# An antibody Fv against a DUF2087 protein from Fusibacter ferrireducens

The surface covered by this antibody lay across neighbouring helices of the DUF2087 domain-containing protein from Fusibacter ferrireducens. It ran from a helical face bearing alanines, a serine and a tryptophan to a charged loop near the N-terminus. All structures and binding outcomes described here came from computation, with no experimental measurement behind them.

Target sequence: MQQGIERFLDEEGKLKLWPAKKAVQEQIYAHLAQKFTPGRDYTEHEVNAILASWHTFGDLFLLRRGLIESGWLLRERNGSRYWRNPERNEEQA

Starting heavy and light chains: VH: EVQLVESGGGLIQPGGSLRLSCAASGLTLDDKILHWVRQAPGKGLEWVSVLLPMDLAFYADSVKGRFTISRNNSKNTLYLQMNSLRAEDTAIYYCARTLHFTIGSWGQGTLVTVSS VL: DIQMTQSPSSVSASVGDRVTITCRASQGINNNLAWYQQKPGKAPQLLIYAASKLQSGVPPRFSGSGSGTDFTLTITSLQPEDFASYYCQQNMNIASLTFGGGTKVEIK

Predicted complex (target, then binder):
């Protein structure tokens, strides 16, 4: 669990609140990215199911878009395939 | 208090089918990450399957194509449908929920014996 | 798949002893490591999550350490209720969890 985001998580580790500060938002994107396996391809349904598993406020579009825009996830332009960005594996080593 | 109670275990011949149930109390299952884990007699723990919200499922290689995890939210019950059973599927089967990003709350298990 | 190698497979110890159990992942898993205790005839129970965080209700004589590939569970004054089997488990990949082979802690 990353420091600085604990107050935004519930007792099950789900993101319950969206922070106002961009620096904290980046920490949350890094945290959510850890729920995706490097080297595995995901459909959009699978991405949505994983995001639904780790947050409570029901804004899948916000989170998915943020993961793409932050560069933690990559996707095909048509949304047919998502994958973890190998250049942003900050917690792999 | 959260309680998970497995049922449906028993003796079955190889090639047979069996459905396990896991009734939950103290929580609703509809938005939970749920697992099946098994333990062969005298052996260690082996993860079997996980069910995520929106019914996304993953399986251990040893059971892919033979086992199906599912839930019925109106009955607050998790299921494991086991087909084409083999002797190596003999185990106590536990259902469990995720807590702190890992398998947290466990049921007490139900025994499945696959034997001719 | 990430393989978890746990050692020793068993240890004989007396009440009051310090017991150390190790777990090694076949690849880096950061802090995505949990420890479970299982008493005979009972379901496993979560002891430690995120490598080092104690689950609610777990006595402070239990501690976990490590990151990456090498992890340790320590019991710092073995009590009679601690004679049990212990398992590590990686949760780096929700689609493929794996357990270590287990360590049985027995009365000497």

Numbering is sequential along each chain. Antibody residues are marked heavy or light, and unmarked residues belong to the target.

In the starting model, heavy CDR-H2 lay along the helix from His45 to Ser53 and reached Arg40. Heavy CDR-H1 and CDR-H3 met Trp54 and the loop around Glu12, which formed a salt bridge with heavy Arg97, while light CDR-L3 reached Thr37. Each round tested one replacement against the parent sequence, meaning the best design up to that point.

## 1. Light I94R

Light I94R, in CDR-L3, ranked worse than the parent sequence. The isoleucine had only grazed Lys35, and the arginine variant could not be placed reliably on the target. A positive charge beside that lysine may have been unfavourable, though there was no dependable structure to confirm it.

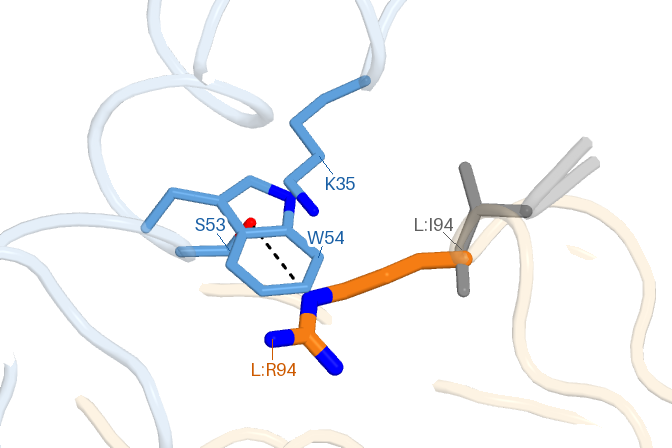
Light I94R with target Lys35, Ser53 and Trp54, showing the old side chain in gray, the new one in orange and the target residues in blue. In every panel, a dashed line is a polar contact in that particular model; the text follows the consensus of the predictions, so the two can differ.

## 2. Heavy L56Y

Predicted affinity fell with heavy L56Y in CDR-H2. The leucine had rested against Glu46 and Ala49 on the helix. With tyrosine the binding mode became uncertain, so poor accommodation of the larger, rigid ring was only a possible explanation.

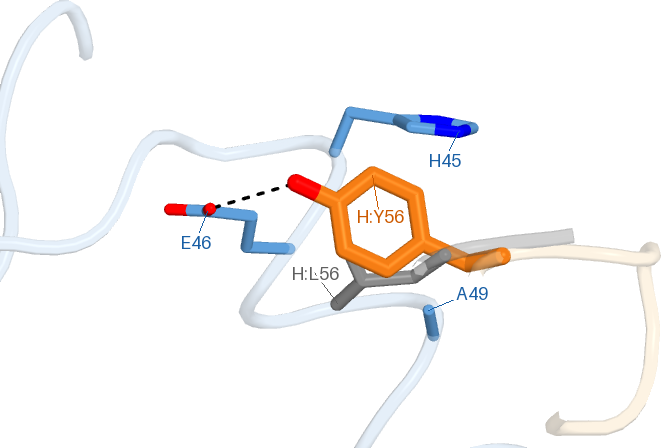
Heavy L56Y beside target His45, Glu46 and Ala49.

## 3. Heavy K32F

Heavy K32F, in CDR-H1, was expected to hurt binding. The lysine had lain against Glu12, where a flexible, positive side chain suited the acidic surroundings. Phenylalanine offered neither property, and the model gave no trustworthy arrangement for the complex.

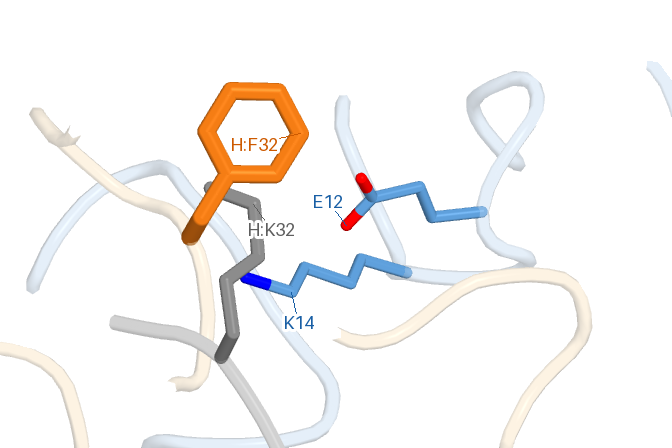
Heavy K32F near target Glu12 and Lys14.

## 4. Heavy P53A

With heavy P53A in CDR-H2, predicted affinity rose sharply. Alanine kept the proline's contacts with Ala52 and Ser53 and added a hydrogen bond from its backbone to Ser53. Proline has no amide hydrogen and restricts the backbone, so removing it plausibly let the loop settle against the helix.

Elsewhere, heavy Leu56 reached Ile50, heavy Leu99 met Glu11, and heavy His100 formed a main-chain hydrogen bond with Glu11. Light Asn93 lost its packing against Thr37. The replacement entered the parent sequence.

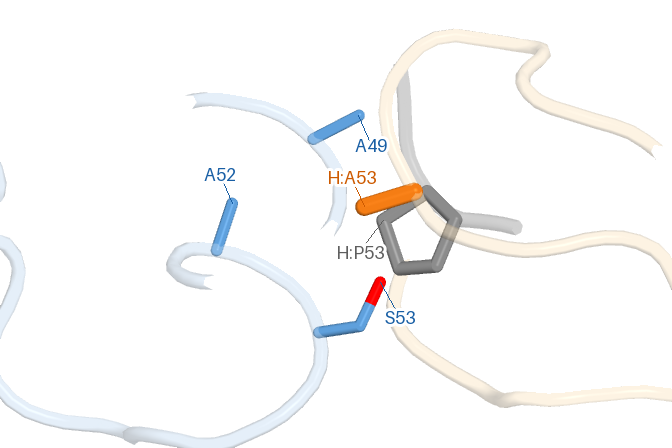
Heavy P53A against target Ala49, Ala52 and Ser53.

## 5. Heavy K32W

The heavy K32W variant ranked worse than the new parent. Where lysine had lain against Glu12, tryptophan made only glancing contact with Glu12 and Lys14. Together with the phenylalanine result, this suggested that the charged loop offered little for an aromatic ring to settle against.

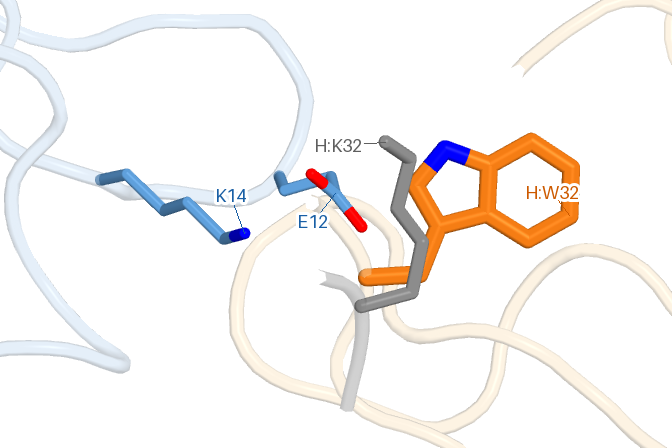
Heavy K32W near target Glu12 and Lys14.

## 6. Heavy M54S

Heavy M54S, in CDR-H2, caused a large fall in predicted affinity. Methionine had stretched across His45, Asn48 and Ala49, with its backbone hydrogen-bonded to His45. The serine variant had no reliable pose, but a short, polar side chain would probably have left that patch of helix uncovered.

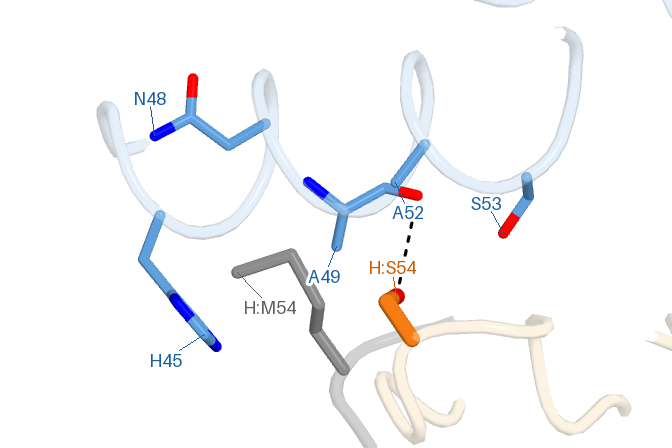
Heavy M54S with target His45, Asn48, Ala49, Ala52 and Ser53.

## 7. Light N93E

Light N93E, in CDR-L3, left the ranking about where it was. Asparagine had hydrogen-bonded to Thr37, whereas glutamate simply rested against it. That bond apparently mattered little, or the new contact made up for it. The parent kept its asparagine.

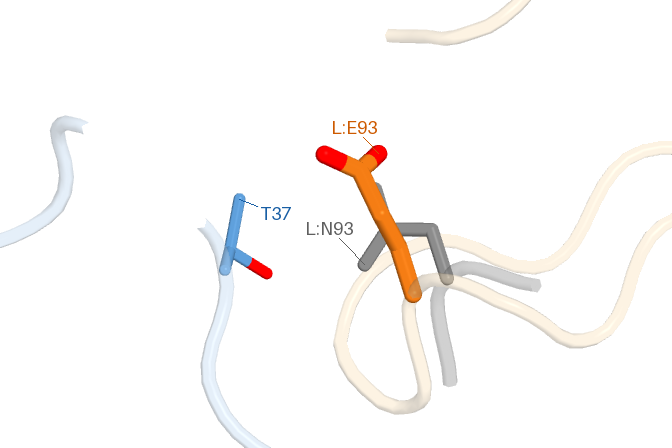
Light N93E beside target Thr37.

## 8. Heavy M54F

Predicted affinity was essentially unchanged by heavy M54F. Phenylalanine covered His45, Asn48 and Ala49 as methionine had and extended to Ala52 and Leu60, although the backbone hydrogen bond to His45 was absent. Set against the serine result, this suggested a need for hydrophobic bulk that either residue could supply. Methionine stayed.

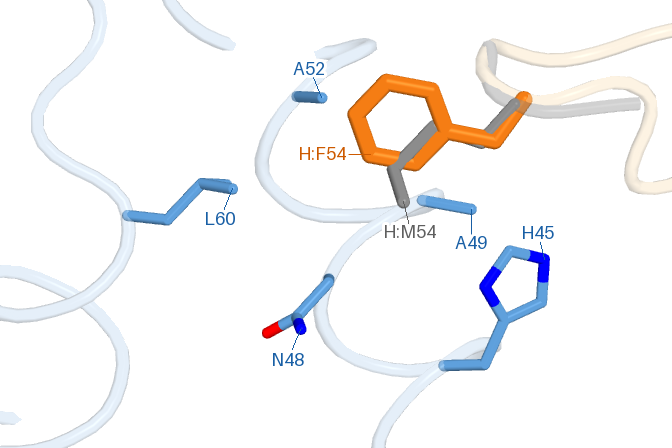
Heavy M54F with target His45, Asn48, Ala49, Ala52 and Leu60.

## 9. Light A95Y

Light A95Y, in CDR-L3, was expected to help binding. Alanine had made no lasting contact with the target. Tyrosine lay against Lys35 and Ile50 and hydrogen-bonded to both Trp54 and the Lys35 backbone. A ring tipped with a hydroxyl seemed well matched to this site, which combined nonpolar surface with polar partners.

Heavy Leu52 also gained contact with Ile50, and light Ile94 with Lys35, while light Asn31 lost a hydrogen bond to the Met1 backbone. The tyrosine was carried forward alongside heavy Ala53.

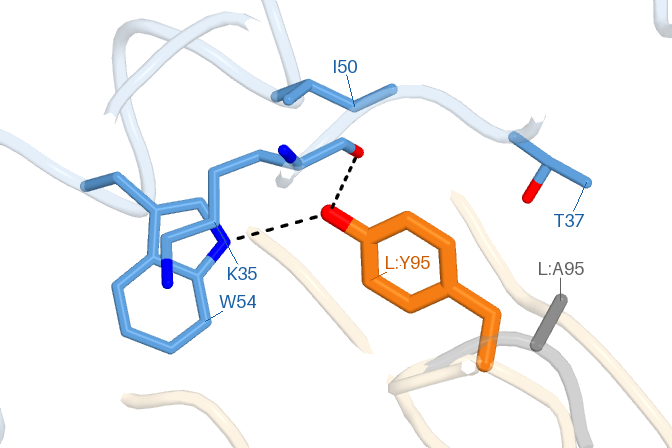
Light A95Y among target Lys35, Thr37, Ile50 and Trp54.

## 10. Heavy I33Q

Heavy I33Q, in CDR-H1, ranked level with the parent sequence. Glutamine preserved the isoleucine's contacts with Ser53 and Trp54 and added a hydrogen bond to the Ser53 backbone. However, heavy Leu52 lost touch with Ile50, and heavy Arg97 lost a salt bridge to Glu11. Gains and losses may have cancelled, and the replacement was not kept.

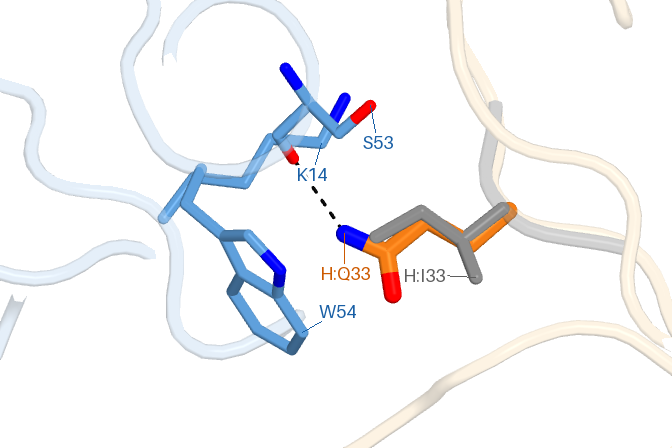
Heavy I33Q with target Lys14, Ser53 and Trp54.

## 11. Heavy F58P

Predicted affinity dropped with heavy F58P in CDR-H2. Phenylalanine had lain against Arg40, a favourable partner for an aromatic face, and proline made no persistent target contact. Heavy Leu52 and light Ile94 also lost their contacts with Ile50 and Lys35, respectively.

New contacts appeared, including heavy Ile33 with Lys14 and heavy Phe101 with Lys35, but evidently did not compensate. The cost could have come from the missing ring, from proline distorting the backbone, or from both.

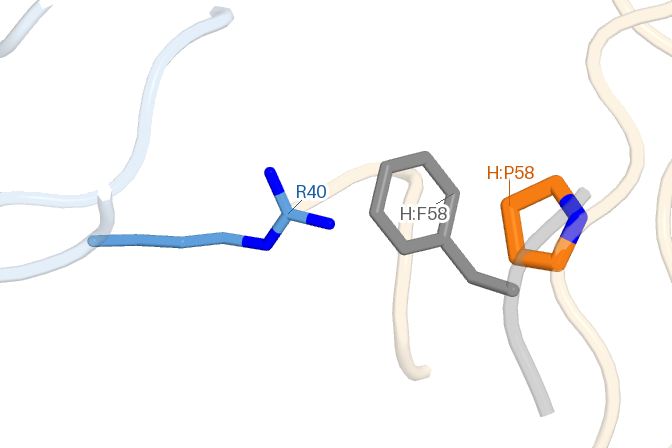
Heavy F58P near target Arg40.

## 12. Heavy D31E

Heavy D31E, in CDR-H1, made no appreciable difference to predicted affinity. Both residues hydrogen-bonded to Lys14 through their backbone, which likely explained why a longer acidic side chain mattered so little. Heavy Phe101 gained contact with Lys35, and the parent sequence stayed as it was.

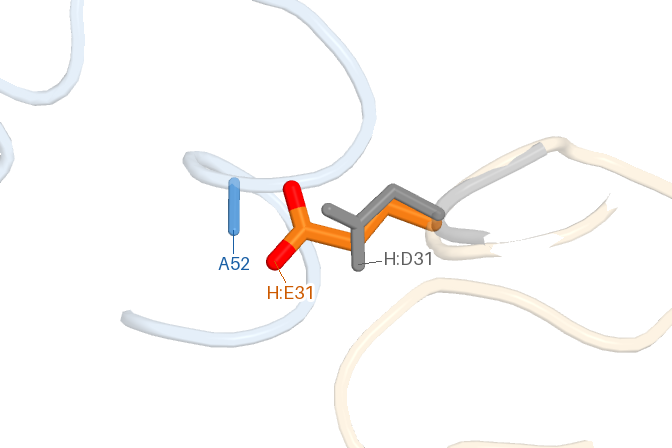
Heavy D31E shown with target Ala52.

## 13. Heavy F101G

Heavy F101G, in CDR-H3, ranked better than the parent. Phenylalanine had touched Leu9, Gly13, His31 and Trp54, and glycine gave up all that packing while retaining the main-chain hydrogen bond with Glu12. The contacts alone did not explain the improvement. The ring may have been crowded, or glycine may have eased the backbone conformation needed beside the target loop. It became part of the parent sequence.

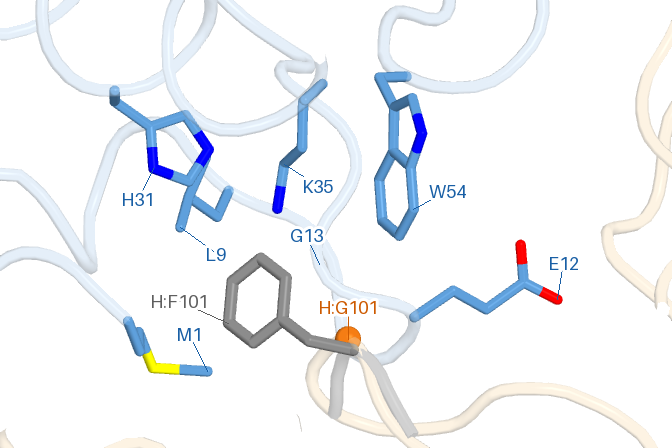
Heavy F101G with target residues including Leu9, Glu12, Gly13, His31 and Trp54.

## 14. Heavy H100I

The neighbouring replacement, heavy H100I, lowered predicted affinity. Isoleucine kept the main-chain hydrogen bond that histidine had made with Glu11, and a close approach between the like charges of heavy Lys32 and Lys14 disappeared. Neither observation accounted for the decline. A hydrophobic, beta-branched residue may simply have suited this turn beside an acidic loop less well.

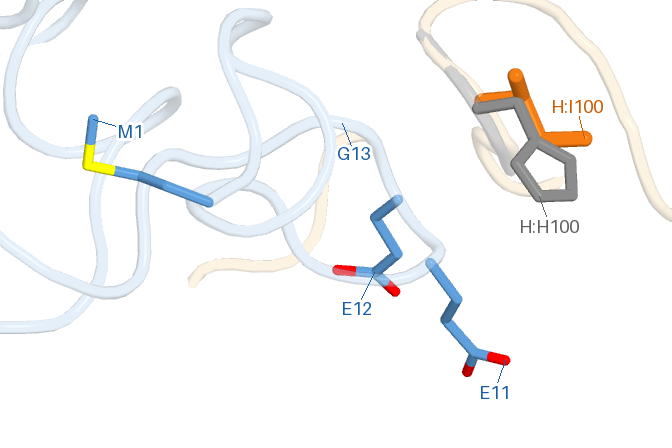
Heavy H100I near target Met1, Glu11, Glu12 and Gly13.

## 15. Light Y95P

Light Y95P was expected to hurt binding badly. The tyrosine's hydrogen bonds to Trp54 and the Lys35 backbone vanished, as did its packing against Lys35 and Ile50, and proline merely brushed Thr37 and Arg40. Light Ile94 also lost contact with Lys35, and heavy Arg97 its salt bridge to Glu11.

Contacts gained elsewhere, by heavy Thr98 with Trp54, light Asn32 with Gln34 and light Lys53 with Glu6, did not offset this. As tyrosine had also outranked alanine, its side chain appeared to be an anchor, although proline may have disturbed the loop too.

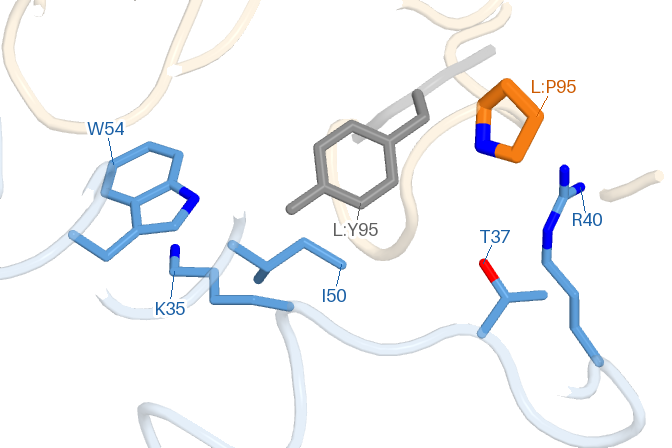
Light Y95P with target Lys35, Thr37, Arg40, Ile50 and Trp54.

## 16. Light I94Y

The light I94Y variant ranked far worse than the parent sequence. By this stage the isoleucine sat against Lys35 and Trp54, and with tyrosine in its place no dependable complex emerged. Since arginine had also ranked worse here, the position may have lacked room for longer side chains with polar ends.

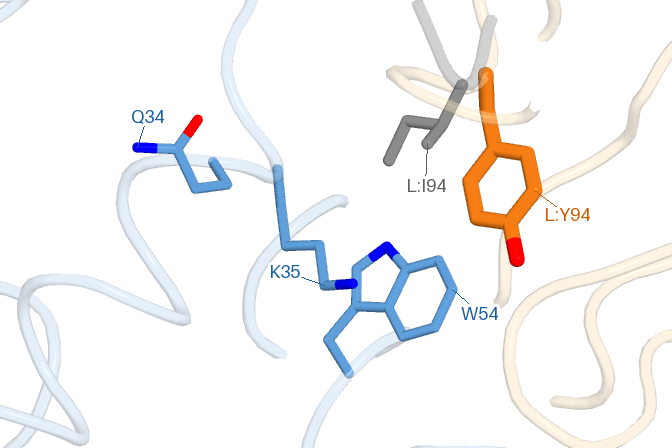
Light I94Y laid onto the earlier design's pose, with target Gln34, Lys35 and Trp54.

## 17. Heavy M54F

Heavy M54F, now in a parent containing light Tyr95 and heavy Gly101, again left predicted affinity about the same. Phenylalanine retained the methionine's contacts with His45, Asn48 and Ala49 and added Ala52, while heavy Lys32 was no longer close to Lys14. The broader coverage brought no evident advantage, and methionine was retained.

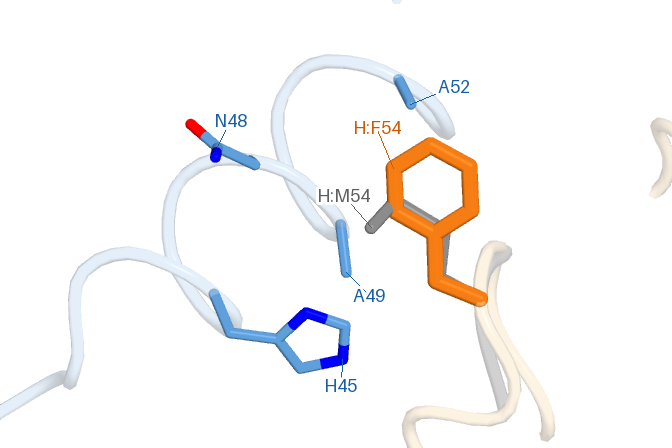
Heavy M54F against target His45, Asn48, Ala49 and Ala52.

## The final design and what the target wants

The best design combined heavy P53A/F101G with light A95Y. It ranked far better than the starting antibody, and its interface was predicted with confidence.

Final heavy and light chains: VH: EVQLVESGGGLIQPGGSLRLSCAASGLTLDDKILHWVRQAPGKGLEWVSVLLAMDLAFYADSVKGRFTISRNNSKNTLYLQMNSLRAEDTAIYYCARTLHGTIGSWGQGTLVTVSS VL: DIQMTQSPSSVSASVGDRVTITCRASQGINNNLAWYQQKPGKAPQLLIYAASKLQSGVPPRFSGSGSGTDFTLTITSLQPEDFASYYCQQNMNIYSLTFGGGTKVEIK

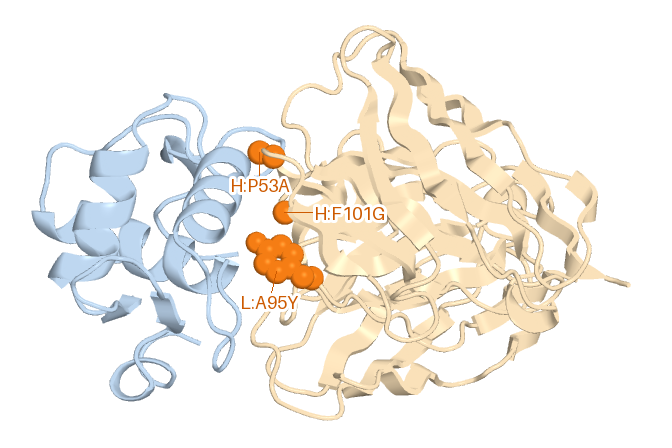
The whole final complex, with the target in pale blue, the antibody in pale orange and the side chains that differ from the start as orange spheres.

Along the helix from His45 to Ser53, the predictions favoured close, largely nonpolar coverage. They preferred alanine to proline at heavy 53, with its backbone free to bond to Ser53, and a large hydrophobic residue, methionine or phenylalanine, at heavy 54. Leucine at heavy 56 and phenylalanine at heavy 58, facing Arg40, were worth preserving.

Around Lys35, Ile50 and Trp54, they favoured tyrosine at light 95, able both to pack and to hydrogen-bond, next to a compact isoleucine at light 94.

The loop from Glu11 to Lys14 was held by backbone hydrogen bonds and by salt bridges from heavy Arg97, a position that was never varied. Here the predictions preferred lysine at heavy 32, histidine at heavy 100 and glycine at heavy 101. Heavy 31, heavy 33 and light 93 each tolerated the one alternative tried.

The replacements to avoid, on these predictions, were aromatics at heavy 32, serine at heavy 54, tyrosine at heavy 56, isoleucine at heavy 100, arginine or tyrosine at light 94, and proline at heavy 58 or light 95. Extra contact did not reliably raise predicted affinity: a ring helped at light 95, where it reached unused surface and polar partners, while the design ranked better without one at heavy 101.